User: The target is a lipocalin-like domain-containing protein from Hyphomicrobiales.

Target sequence: MKTRTAQAALILMLVLVSGRTFGQSLSGMTGCWISMDFNPTSLLTDASNPASAEVVREKMLLTFDQIEGTEHLVFGRIYEWDKAGTYVLGPTYQNGAFNPAANFLTFGFPKGGLDHVTRTGAGQLLYVHTKSSTKSAMAVRPLRRIECSEFREQETLLLKRQEELRQND

Starting minibinder: MDPAENFLKAVMQSLKNQGADEEFIEFARDIFYFVLRYMKQVGEAEEKGEEFDNEEFKKKNEKELERFRELIEKMKKRR

All structures and binding effects discussed here are computed, not measured.

In the first trial, what does Met39→Lys do to the binder?

Expert: Predicted affinity decreases. Met39, on the binder's second helix, lies against the target's Met36, Thr120, Gln124, Leu126 and Pro142, with a backbone hydrogen bond to Gln124. Lysine keeps only the Pro142 contact and a new hydrogen bond to Thr120. A charged tip probably suits this largely hydrophobic patch poorly, so methionine stays.

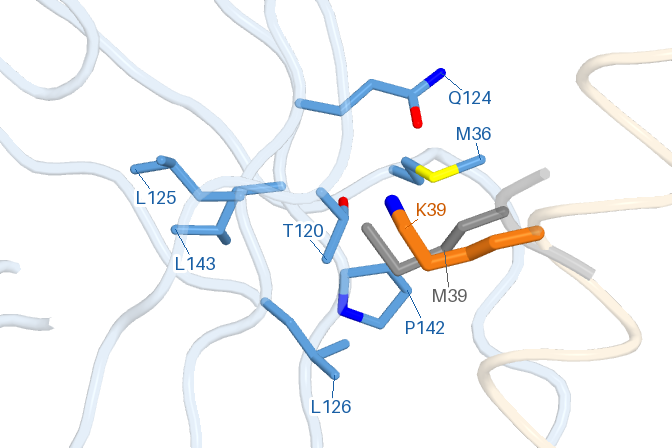
Met39→Lys, with the old side chain gray, the new one orange, and target residues including Met36, Thr120, Gln124, Leu126 and Pro142 blue. Throughout, dashed lines are the polar contacts of just the one model drawn; the text follows the consensus of the predictions, so the two can differ.

User: What about Ala4→Pro/Ser14→Thr?

Expert: Predicted binding is stronger, and this becomes the best design so far. Both positions are on the first helix. Ser14 hydrogen-bonds to the target's Thr130, whereas threonine, with its extra methyl group, rests against the target's Leu114 and His116. Neither alanine nor proline at position 4 holds a steady contact here, though proline can stabilize the start of a helix. The changes come together, so neither can take the credit alone.

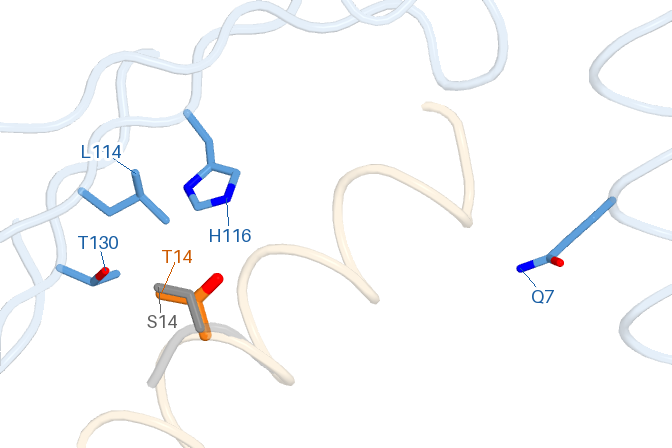
Ser14→Thr near the target's Leu114, His116 and Thr130.

User: How does Val35→Phe fare on that design?

Expert: It is a poorer predicted binder, so valine stays. Val35, on the second helix, meets the target's Val140 and Pro142. Phenylalanine also reaches Pro40, Leu44 and Leu126, but the binder's Leu36 and Tyr38 lose their contacts with Leu126 and Pro40, respectively. The ring may be crowding out its neighbors.

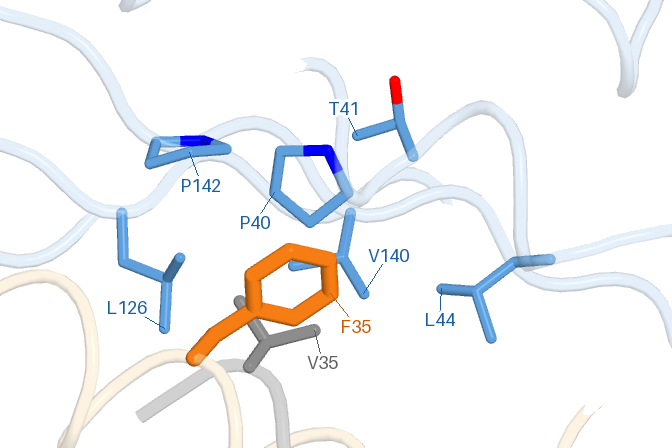
Val35→Phe among the target's Pro40, Leu44, Leu126, Val140 and Pro142.

User: And Glu73→Met?

Expert: Predicted affinity is essentially unchanged, and the change is not kept. Glu73, on the third helix, sits near the target's Asp46, another negative charge. Methionine removes that pairing but finds no lasting contact of its own.

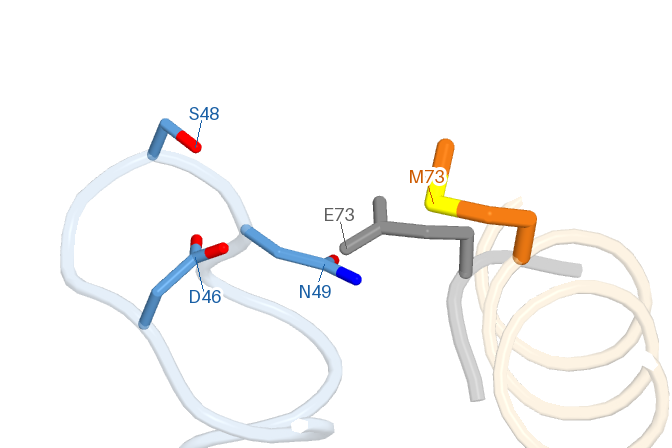
Glu73→Met near the target's Asp46, Ser48 and Asn49.

User: What does Glu73→Asn do?

Expert: Predicted binding again stays level, so glutamate remains. Asparagine also removes the charge without engaging the target. Since neither replacement helps, repulsion from the target's Asp46 probably costs little.

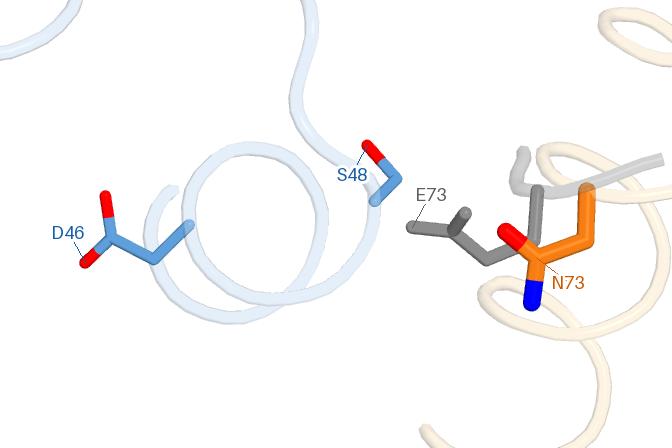
Glu73→Asn near the target's Asp46 and Ser48.

User: What happens with Arg79→Ala?

Expert: Predicted affinity holds steady, and the change is dropped. Arg79, at the binder's tail, only grazes the target's Thr134 and Lys135, so alanine, which makes no consistent contact, gives up little.

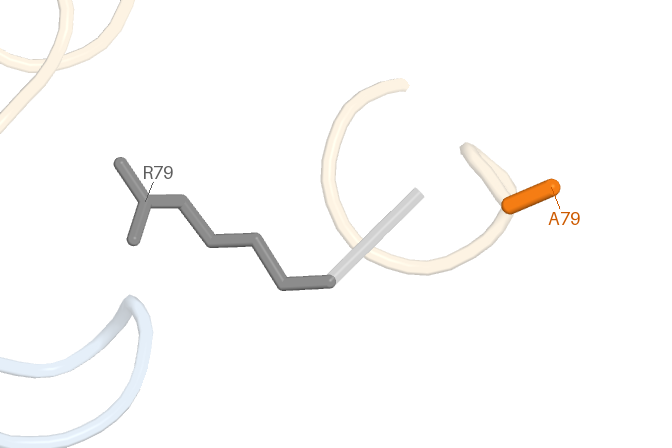
Arg79→Ala, with the old binder overlaid on the new pose and no target residue near enough to draw.

User: And Lys58→Arg?

Expert: It is an equally good predicted binder, and lysine stays. From the third helix, both side chains lie against the target's Phe38 and Leu43. Both are long and positively charged, and they appear interchangeable here.

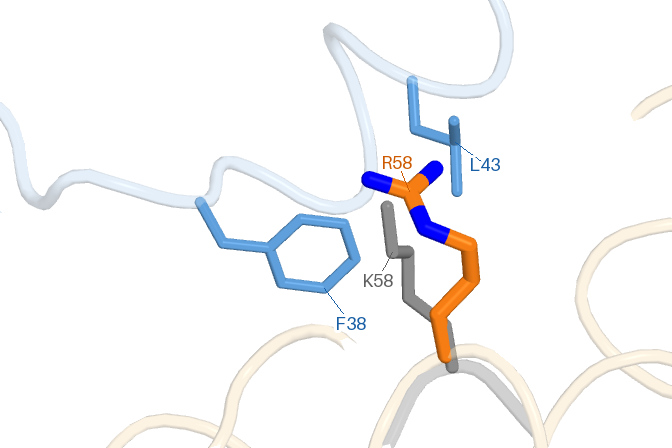
Lys58→Arg beside the target's Phe38 and Leu43.

User: What comes of Phe7→Met?

Expert: Predicted affinity increases, making this the best design so far. Phe7, on the first helix, sits against the target's Phe104, His116, Val117, Thr118 and Val128. Methionine keeps all of these and adds Leu126. Nearby, the binder's Pro4 now meets the target's Thr118, Val11 reaches Val128, and Asn6 hydrogen-bonds to the backbone of Ala102. A flexible hydrophobic chain may let the helix settle better than a rigid ring does.

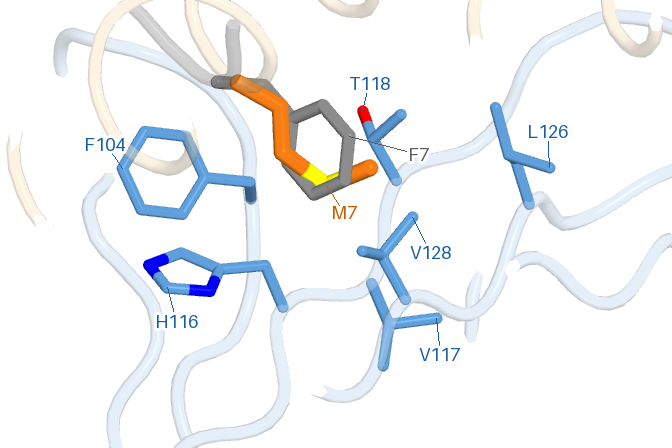
Phe7→Met among the target's Phe104, His116, Val117, Thr118, Leu126 and Val128, with the old binder overlaid on the new pose.

User: With Met7 carried forward, what does Lys60→Arg/Arg79→Gln do?

Expert: Predicted binding is about the same, so neither change is kept. Position 60, on the third helix, stays clear of the target with either residue. At the tail, Arg79 has no stable partner in this design, while glutamine leans on the target's Lys135 to no evident benefit.

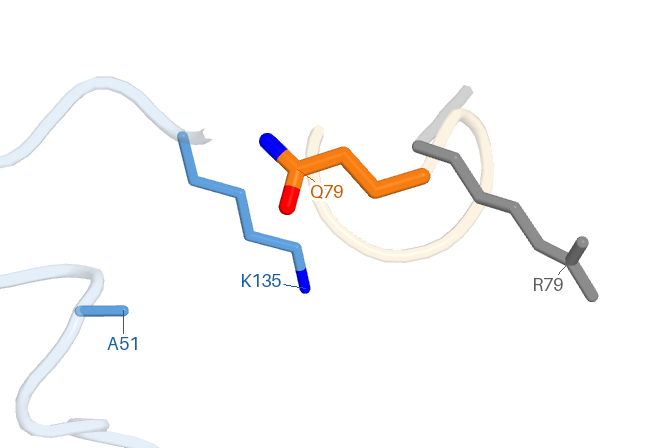
Arg79→Gln near the target's Ala51 and Lys135.

User: And Arg79→Gln alone?

Expert: There is no clear shift in predicted affinity, and arginine stays. Glutamine now just brushes the target's Lys135. Together with the alanine trial, this suggests that the last side chain contributes little.

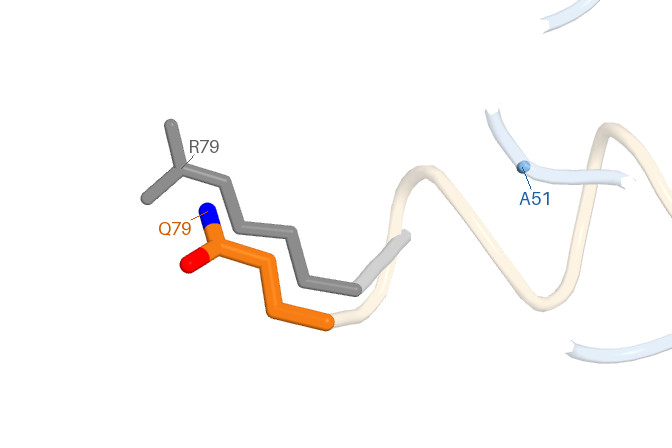
Arg79→Gln near the target's Ala51.

User: How about Glu22→Asp/Phe32→Tyr?

Expert: The result is a comparable predicted binder, and the pair is set aside. Both positions are on the second helix. Neither acidic residue at 22 engages the target. Tyrosine at 32 meets the target's Leu126 and Val128 just as phenylalanine does, and its hydroxyl gains no hydrogen bond to the target.

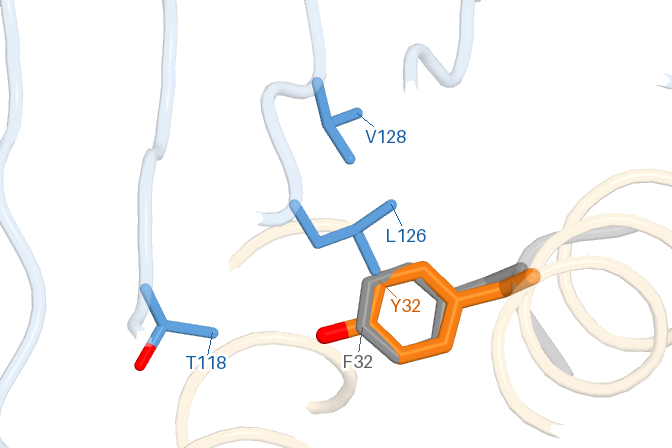
Phe32→Tyr beside the target's Thr118, Leu126 and Val128.

User: What does Ile72→Lys do?

Expert: Predicted binding is neither stronger nor weaker, so isoleucine remains. Ile72, on the third helix, touches the target's Leu44. Lysine keeps that contact and adds hydrogen bonds to the Leu44 backbone and to Thr45. These may merely replace bonds to water, which would explain the lack of gain.

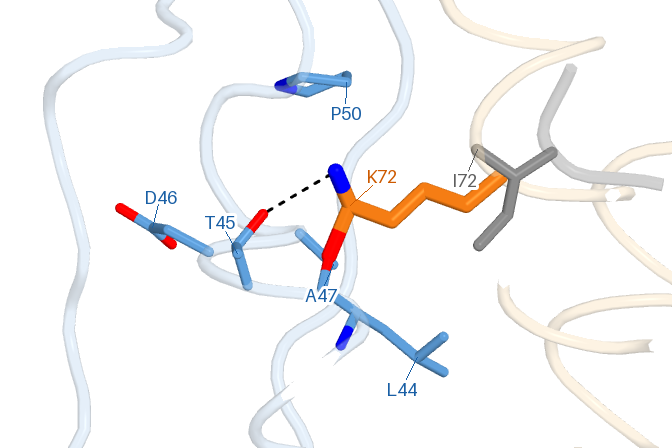
Ile72→Lys near the target's Leu44, Thr45 and Asp46.

User: And Asn54→Lys?

Expert: Predicted affinity stays where it is, and the change is not adopted. Either residue rests on the target's Phe38 from the third helix. Elsewhere, the binder's Tyr38 gains a hydrogen bond to the Phe38 backbone, and its Phe57 and Leu65 meet the target's Pro40 and Leu44. The contacts don't explain why this brings no advantage.

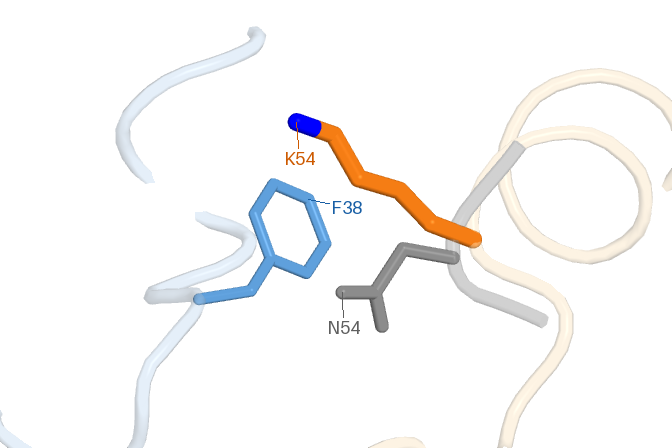
Asn54→Lys beside the target's Phe38.

User: What is the effect of Asn6→Gln?

Expert: Predicted binding is much the same, and asparagine stays. The longer glutamine still touches the target's Ala102 from the first helix but loses the hydrogen bond to its backbone. That bond therefore seems dispensable.

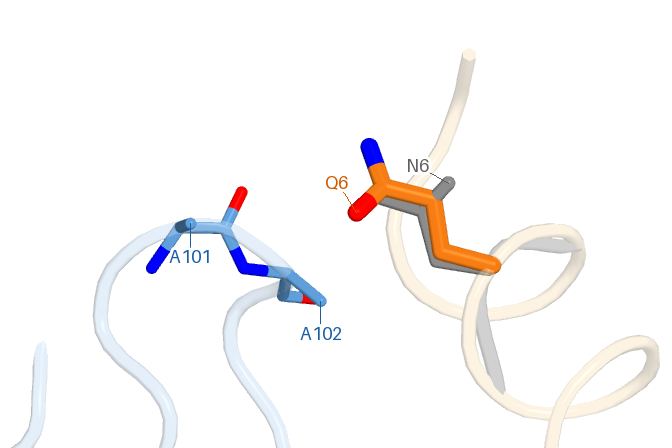
Asn6→Gln near the target's Ala101 and Ala102.

User: And Met7→Tyr?

Expert: Predicted binding is weaker, so methionine is retained. Tyrosine keeps most of methionine's contacts and hydrogen-bonds to the backbone of the target's His116 and Leu126. However, it loses the target's Val128, as does the binder's Val11, and Asn6 loses its bond to the target's Ala102. With phenylalanine also trailing methionine, this site probably accommodates a flexible chain better than an aromatic ring.

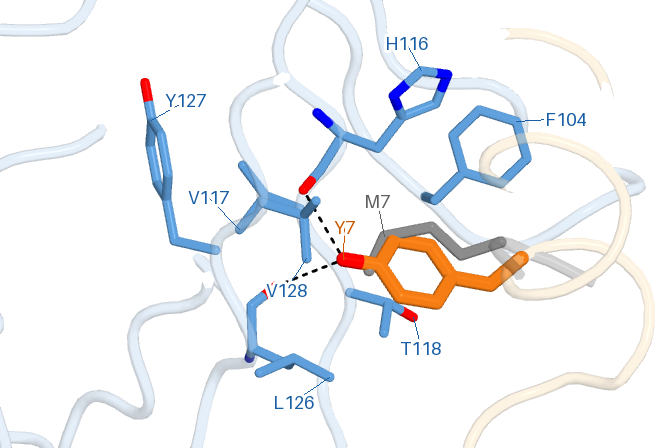
Met7→Tyr among the target's Phe104, His116, Thr118, Leu126 and Val128.

User: Which design comes out best overall?

Expert: The one carrying Ala4→Pro/Phe7→Met/Ser14→Thr, all on the first helix. It is a far better predicted binder than the starting design, and its interface is modelled with confidence.

Final sequence: MDPPENMLKAVMQTLKNQGADEEFIEFARDIFYFVLRYMKQVGEAEEKGEEFDNEEFKKKNEKELERFRELIEKMKKRR

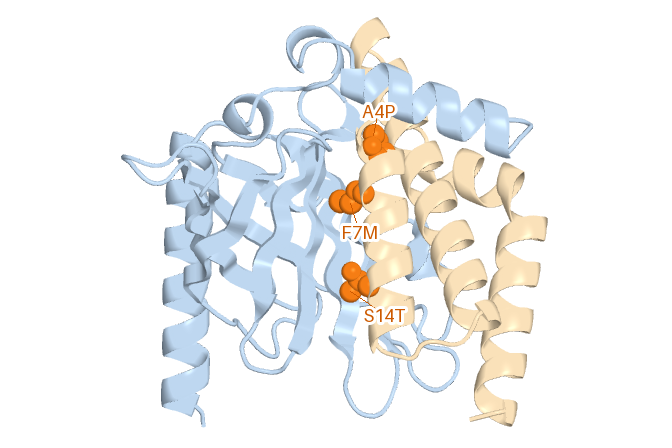
The whole final complex, with the target pale blue, the binder pale orange and the side chains that differ from the start as orange spheres.

User: So what does this target want from a binder?

Expert: The predictions favor well-fitted, mostly hydrophobic side chains across the target's strands. On the binder's first helix, that means flexible methionine at 7, against the target's Phe104, His116, Leu126 and Val128, with Val11 alongside. Pro4 and Thr14 are favored as a pair, and Gln18 supplies a hydrogen bond to the target's Thr130.

On the second helix, the predictions favor compact valine at 35, by the target's Val140 and Pro142, and uncharged methionine at 39, by its Met36 and Leu126. Position 32 appears to accept phenylalanine or tyrosine. The binder's Phe24, Ala28 and Ile31 cover the target's Met138, though no trial varies them.

The third helix meets the target's Phe38, Leu43 and Leu44 and tolerates the changes tried, as does the tail, without predicted gain. The models argue against aromatic rings at binder positions 7 and 35 and lysine at 39, and against assuming that extra contacts or hydrogen bonds will raise predicted affinity.